User: The target is a glutaredoxin family protein from Weissella viridescens: MEVTVYSKNNCGKCSFVKNNLKQFGVDFKEINVDEDDKERAKLNAKGISSMPYVEYEGGSFTGVDIIGLKAIKELANDL

The starting nanobody, numbered sequentially along its chain, is: QVQLQESGGGLVQPGGSLTLSCAASGYIDGLDGDGWFRQAPGKENEGVAAIDIEYGFETYADSVKGRFTISRDNAKDTVYLRMNSLKPEDTAIYYCASWPNYPYYDDEDEYWGQGTQVTVSS

Predicted structure:
């Protein structure tokens, strides 16, 4: 399962989401948009300006989406 | 417009307990989650605990798991953080926040309180 977390600096929501995924044993790719102007522009073009932004095979969400995090955990357990 | 007001912070000795409250007022329809965040001087903001408004699912930072409990009283639109076994490293300004959970929203669609200081010192 491929999970990508887009984050920014000084972001408590971002660290919380990443820590939850680590607790679930879910590997993820992190892209920090404060360090990657091309990725920030890509997300802005899609109308996404709030971090964290999480993409996974079952969908996507922004912020701390506890239901979305649970969905990722359940998908990871099915593997 | 939603306003969040924290209360319950203060000075406590190591091993002590505090309960923080965050009362929401205004139009809260469309918000899906509440959480507590903290920031100590010279440190980045970090998430402490979060709860889903509709289903009540909870999650915690590893550093507070087993010591802190988040809960919500939906009738009062108030979220709580009960903090037990407090340590000096828990010293920080604690902020409550409330947000929608959909794939797109601006930071302006989320609400933050002004913060309440918690100091754990002997």
């Amino acid at each position: 399962m491929e999970v990508t977390v887009y984050s920014k600096n000084n972001c408590g929501k971002c660290s919380f989401v990443k820590n939850n995924l680590k607790q679930f044993g879910v590997d993820f790719k992190e892209i920090n948009v404060d360090e990657d102007d091309k990725e920030r522009a890509k997300l802005n073009a899609k109308g996404i300006s709030s971090m964290p932004y999480v993409e996974y095979e079952g969908g996507s969400f922004t912020g701390v989406d506890i239901i979305g995090l649970k969905a990722i955990k359940e998908l990871a357990n099915d593997l | 417009q939603v306003q969040l007001q924290e209360s319950g912070g203060g000075l406590v000795q190591p091993g002590g307990s505090l309960t923080l409250s965050c009362a929401a007022s205004g139009y809260i329809d469309g918000l899906d989650g509440d959480g507590w965040f903290r920031q100590a001087p010279g440190k980045e903001n970090e998430g402490v605990a979060a709860i889903d408004i509709e289903y009540g699912f909870e999650t915690y930072a590893d550093s507070v798991k087993g010591r802190f409990t988040i809960s919500r009283d939906n009738a009062k639109d108030t979220v709580y953080l009960r903090m037990n076994s407090l340590k000096p490293e828990d010293t920080a300004i604690y902020y409550c926040a409330s947000w929608p959970n959909y794939p797109y929203y601006d930071d302006e669609d989320e609400y933050w309180g002004q913060g309440t200081q918690v100091t754990v010192s002997s």

Where do they meet?

Reply: In the model, the nanobody's framework meets target Gly12, Lys13 and Gln23. CDR2 covers the target's helical Phe16, Ile66 and Ile67, and CDR3 reaches target Thr62 to Val64. Structures and effects on binding here all come from computation, not experiment.

User: What do the nanobody mutations p.Ala50Pro and p.Pro103Arg do?

Reply: Ala50 in CDR2 rests on target Phe16 and Ile66; Pro103 in CDR3 grazes target Ser60 to Thr62. Predicted binding is greatly reduced. No reliable pose emerges, though proline may distort the backbone at 50.

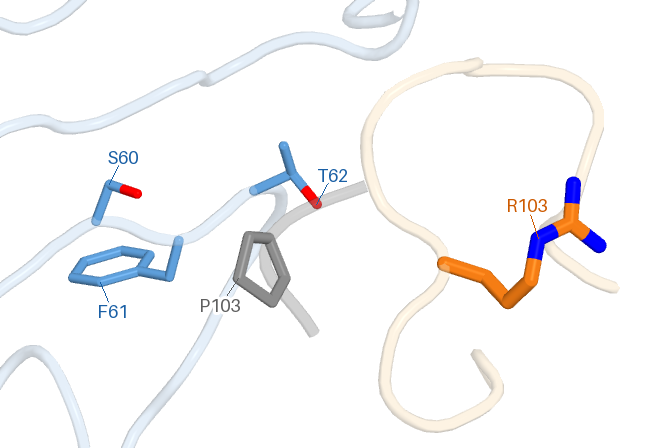
p.Pro103Arg overlaid on the starting pose near target Ser60 to Thr62, with old side chain gray, new orange and target blue. Here and below, any dashes link polar atoms that lie close in one sampled model; only those that persist from model to model count as bonds in the text.

User: And p.Asn101Glu with p.Asp107Ser?

Reply: In CDR3, Asn101 skims target Val64 to Ile66, while Asp107 pairs with target Lys8 and hydrogen-bonds to Ser50. The design ranks worse. Its pose is uncertain, but serine cannot keep that salt bridge.

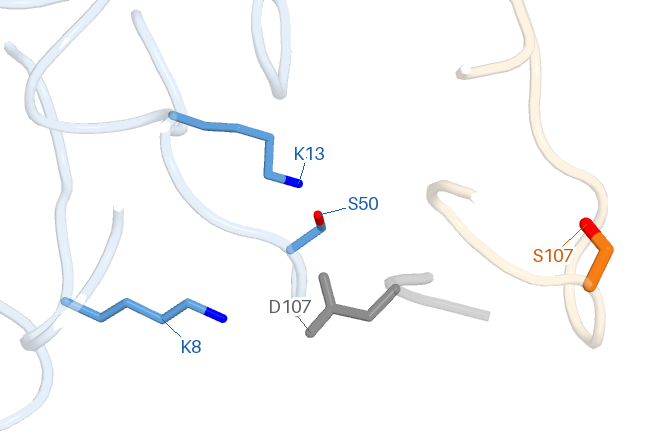
p.Asp107Ser overlaid on the starting pose near target Lys8, Lys13 and Ser50.

User: What about p.Thr59Tyr, p.Asp106Glu and p.Asp107Asn?

Reply: Thr59 in CDR2 touches target Phe16 and hydrogen-bonds to Asn20. Asp106 brushes target Ser49 and Ser50, and Asp107 pairs with target Lys8. The combination is predicted to be strongly deleterious. Without a dependable pose, crowding at 59 and lost charge at 107 are only guesses.

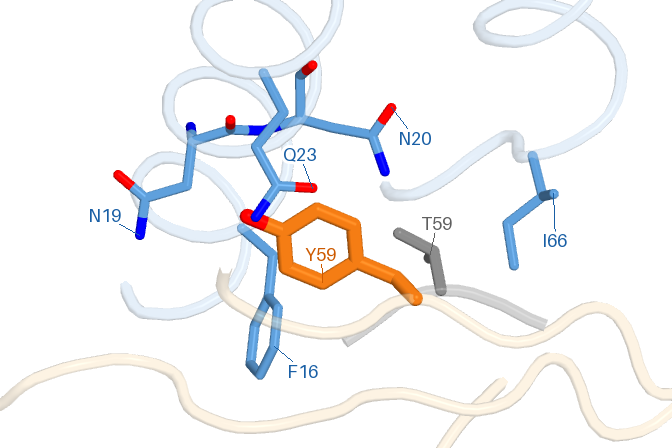
p.Thr59Tyr near target Phe16, Asn20 and Gln23.

User: How about p.Phe57His with p.Pro103Asp?

Reply: Phe57 in CDR2 lies against target Ile67 and Lys70; Pro103 makes only glancing contact. This is expected to be a much weaker binder. Its placement is unresolved, though polar histidine may cover Ile67 poorly.

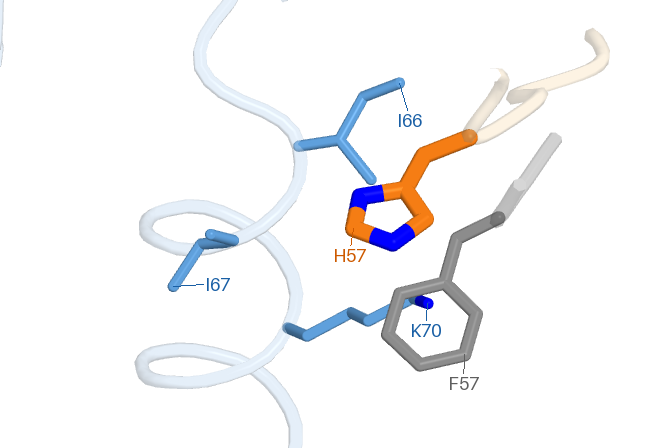
p.Phe57His near target Ile66, Ile67 and Lys70.

User: And p.Pro100Arg with p.Glu110Asp?

Reply: In CDR3, Pro100 has no lasting contact, and Glu110 forms a salt bridge with target Lys13. Predicted binding is greatly improved, making this the running best. Asp110 keeps the bridge, and Arg100 has no steady partner. Nanobody Trp99 gains packing on target Lys13 and Asn101 bonds to target Val64's backbone, although framework contacts with target Asn10 disappear. CDR3 may settle better, but neither mutation can be credited alone.

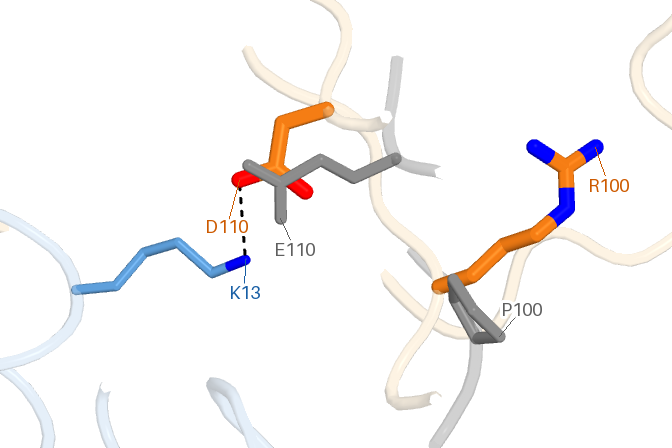
p.Glu110Asp and p.Pro100Arg with target Lys13.

User: What do p.Pro103Asp and p.Tyr105Ser do on that background?

Reply: Pro103 now shares a backbone hydrogen bond with target Ser49, which Tyr105 grazes. The design ranks far worse. Ser105 bonds to Ser49 instead, and the new Trp99 and Asn101 contacts vanish, suggesting that CDR3 shifts unfavorably.

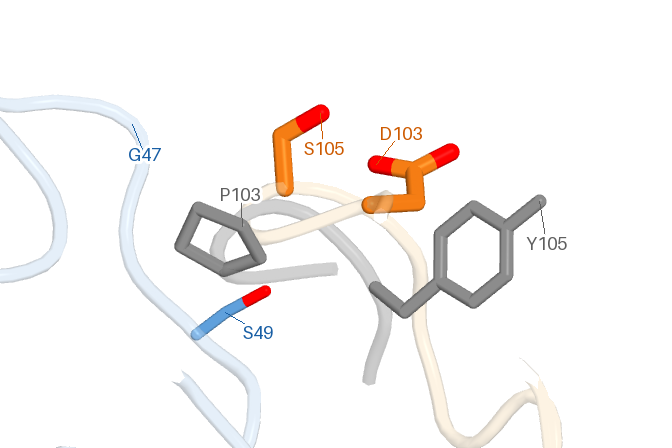
p.Tyr105Ser and p.Pro103Asp near target Gly47 and Ser49, with the old binder overlaid on the new pose.

User: And p.Asn101Asp, p.Tyr102Phe and p.Asp110Gly?

Reply: Asn101 touches target Thr62 and Asp65 and bonds to Val64's backbone. Tyr102 skims target Ser50 and Thr62; Asp110 pairs with target Lys13. This design is predicted to bind far worse. No trustworthy pose results, but Asp101 might repel Asp65, and glycine cannot form a salt bridge.

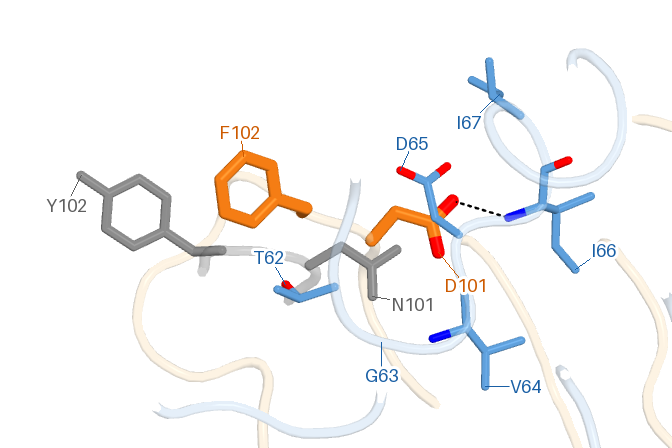
p.Asn101Asp and p.Tyr102Phe near target Thr62 to Ile67.

User: What about p.Asn101Tyr with p.Asp110Glu?

Reply: Asn101 bonds to target Val64's backbone, and Asp110 pairs with target Lys13. The pair is predicted to be strongly deleterious. Glu110 keeps the bridge, and Tyr101 lies on target Val64 and Asp65 without the hydrogen bond. Trp99 also leaves Lys13, so short side chains may seat this loop better.

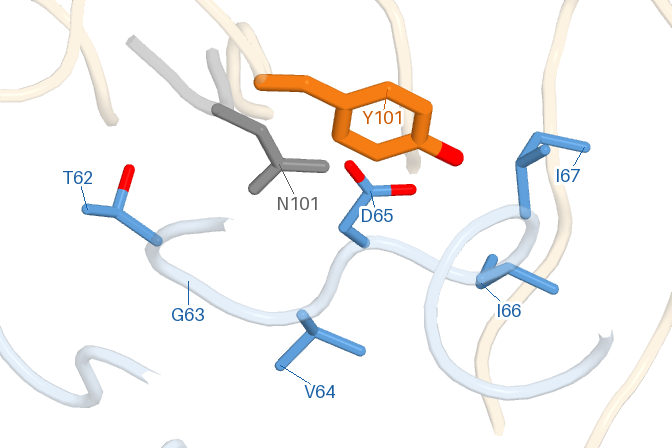
p.Asn101Tyr near target Thr62 to Ile67.

User: And p.Gly33Thr with p.Glu58Thr?

Reply: Neither Gly33 in CDR1 nor Glu58 in CDR2 steadily touches the target. The design ranks better and becomes the running best. Both threonines brush target Ile66, and Thr33 also reaches Val64, perhaps filling space around this hydrophobic patch.

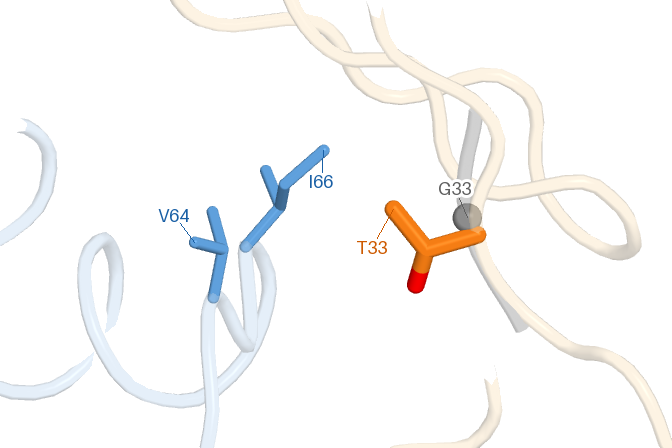
p.Gly33Thr near target Val64 and Ile66.

User: How about p.Glu54Arg, p.Phe57Glu and p.Tyr105Pro?

Reply: Glu54 in CDR2 has no stable partner, Phe57 rests on target Ile67 and Lys70, and Tyr105 grazes target Ser49 and Ser50. Predicted binding is improved, and all three join the running best. Glu57 lies along target Ile66 and Ile67 and forms a salt bridge with Lys70, while Thr33 gains a bond to target Val64's backbone. Arg54 and Pro105 lack steady contacts, so the bridge is a plausible, unisolated contributor.

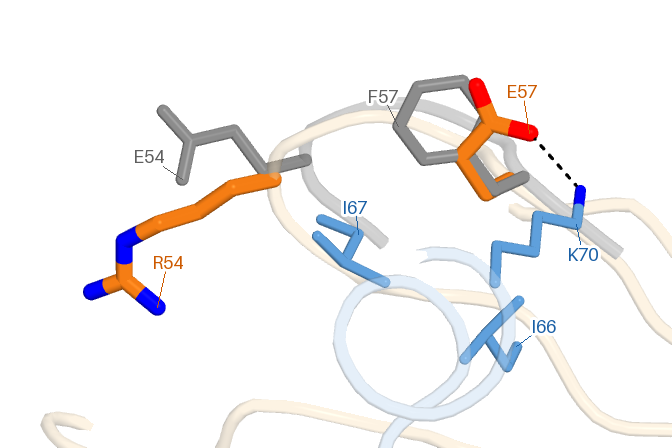
p.Phe57Glu and p.Glu54Arg with target Ile66, Ile67 and Lys70.

User: And p.Thr33Trp, p.Tyr102Gln and p.Asp110Trp?

Reply: Thr33 bonds to target Val64, Tyr102's backbone to target Thr62, and Asp110 pairs with target Lys13. The result is expected to be a far weaker binder. The pose is uncertain; the tryptophans may be too bulky, and the salt bridge at 110 cannot survive.

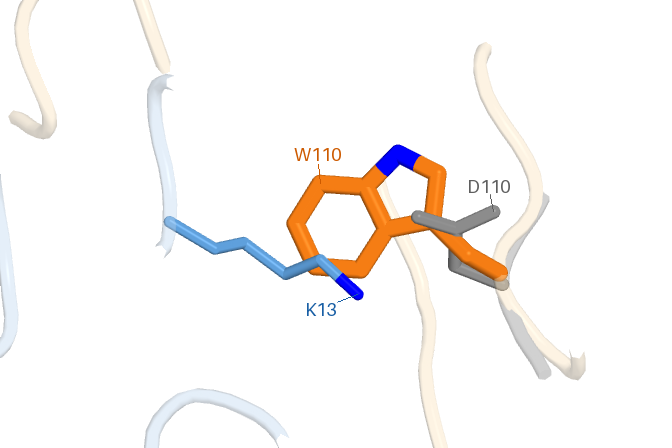
p.Asp110Trp overlaid on the earlier pose near target Lys13.

User: What about p.Asp52Tyr with p.Asp109Glu?

Reply: Asp52 in CDR2 sits near the like-charged target Asp65, and Asp109 in CDR3 touches target Ser50. Predicted binding is reduced. Tyr52 only skims target Ile66 and Ile67, Glu109 loses Ser50, and Thr33's hydrogen bond disappears. These losses may outweigh any relief of repulsion.

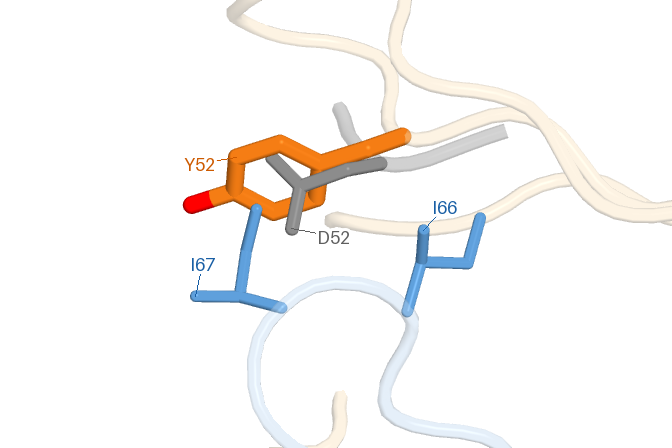
p.Asp52Tyr near target Ile66 and Ile67.

User: And p.Ala50Val with p.Tyr102Gly?

Reply: Ala50 now just brushes target Phe16 and Ile66; Tyr102 bonds to target Thr62 through its backbone. The design ranks worse. Gly102 keeps that bond, and Val50 presses on target Phe16, Val64 and Ile66. However, Thr33 loses its bond and framework Phe37 leaves Phe16, so valine may displace its neighbors.

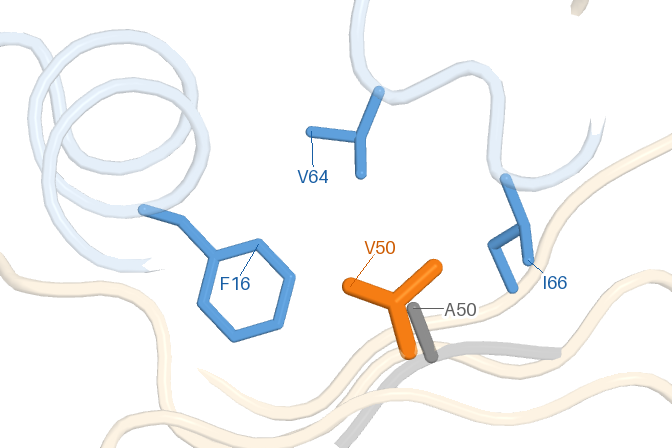
p.Ala50Val near target Phe16, Val64 and Ile66.

User: How about p.Glu57Val with p.Thr58Ile?

Reply: Glu57 pairs with target Lys70 beside Ile66 and Ile67; Thr58 grazes target Ile66 and Lys70. The pair is predicted to be deleterious. Val57 still touches Ile66 and Lys70, and Ile58 adds nothing, making the missing salt bridge a likely cause.

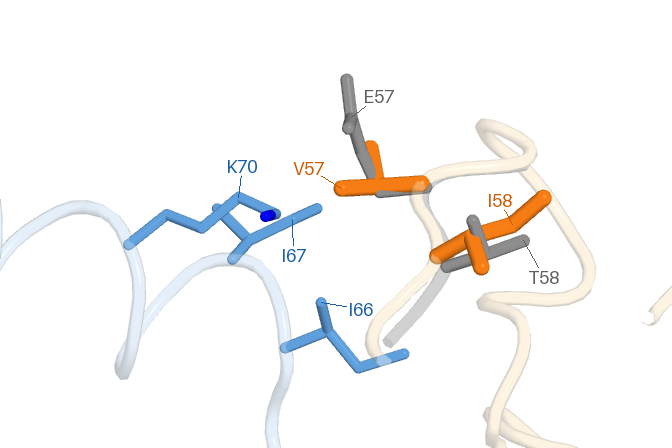
p.Glu57Val and p.Thr58Ile near target Ile66, Ile67 and Lys70.

User: And p.Glu57Tyr with p.Arg100Asn?

Reply: Glu57 has its bridge to target Lys70, and Arg100's backbone now bonds to target Thr62. This design is predicted to bind worse. Tyr57 rests on target Ile67 and Lys70 without a charge, and Asn100 only skims Thr62. Either lost interaction could matter.

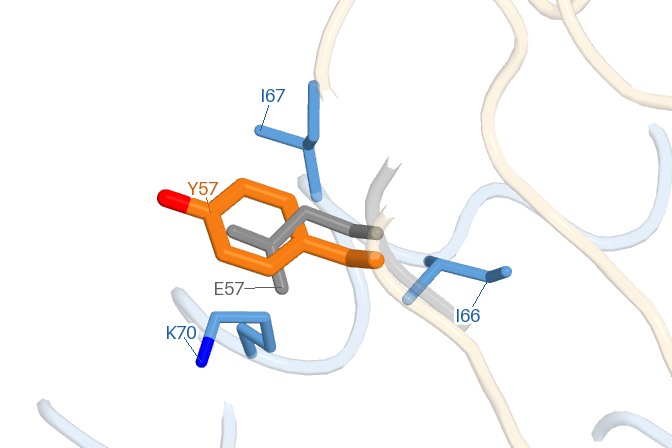
p.Glu57Tyr near target Ile66, Ile67 and Lys70.

User: What about p.Tyr102His with p.Pro103Asn?

Reply: Tyr102's backbone bonds to target Thr62, and Pro103 nestles against target Ile48 and Thr62. The design is expected to be a weaker binder. His102 keeps the bond, but Asn103 makes only light contact and Arg100 loses its bond. Proline's rigid ring may hold this loop in place.

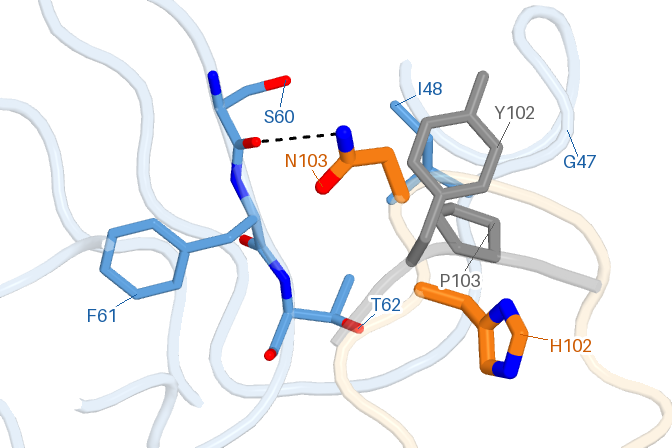
p.Pro103Asn and p.Tyr102His near target Ile48 and Thr62.

User: And p.Ala50Val, p.Asp52Glu and p.Asp109Leu?

Reply: Ala50 brushes target Phe16 and Ile66, Asp52 neighbors target Asp65, and Asp109 touches target Ser50. Predicted binding is reduced. Val50 again adds packing, but Glu52 merely grazes Ile66 and Leu109 loses contact. Thr33's bond and Phe37's contact with Phe16 disappear again, perhaps through crowding in CDR2.

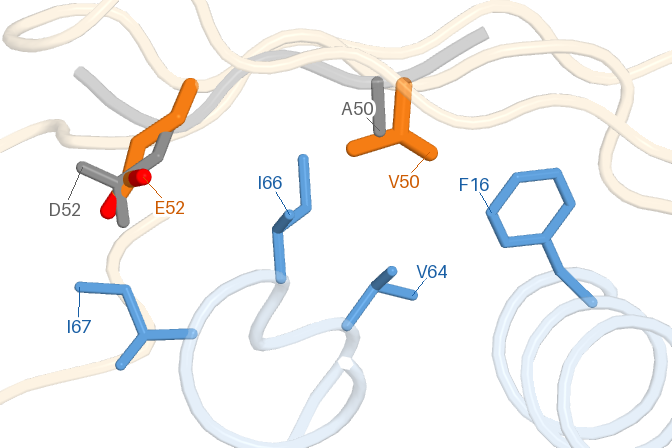
p.Ala50Val and p.Asp52Glu near target Phe16, Val64, Ile66 and Ile67.

User: Which design is best overall?

Reply: The one carrying p.Gly33Thr, p.Glu54Arg, p.Phe57Glu, p.Glu58Thr, p.Pro100Arg, p.Tyr105Pro and p.Glu110Asp. It ranks far better than the start, with a confidently modelled interface: QVQLQESGGGLVQPGGSLTLSCAASGYIDGLDTDGWFRQAPGKENEGVAAIDIRYGETTYADSVKGRFTISRDNAKDTVYLRMNSLKPEDTAIYYCASWRNYPYPDDEDDYWGQGTQVTVSS

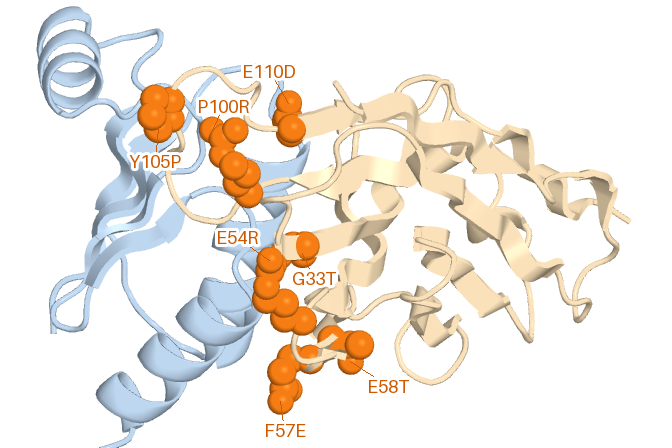
The final complex, target pale blue and nanobody pale orange, with mutated side chains as orange spheres.

User: What does this target want from a binder?

Reply: The predictions favor acidic side chains facing its lysines: nanobody Glu57 at Lys70 and Asp110 at Lys13. The target's backbone at Thr62 and Val64 takes hydrogen bonds from compact, polar Thr33 and Asn101, and from Trp99. Nanobody Phe37, Tyr55, Thr59 and Pro103 cover target Phe16, Ile66, Ile67 and Ile48, while Thr59 and Asp62 bond to target Asn20 and Gln23.

Designs rank worse when they remove those charges, replace Asn101 or Pro103, or enlarge Ala50, Asp52 or Thr59. Because mutations always come in groups, each preference is an inference, but the predictions favor preserving this polar network over adding bulk.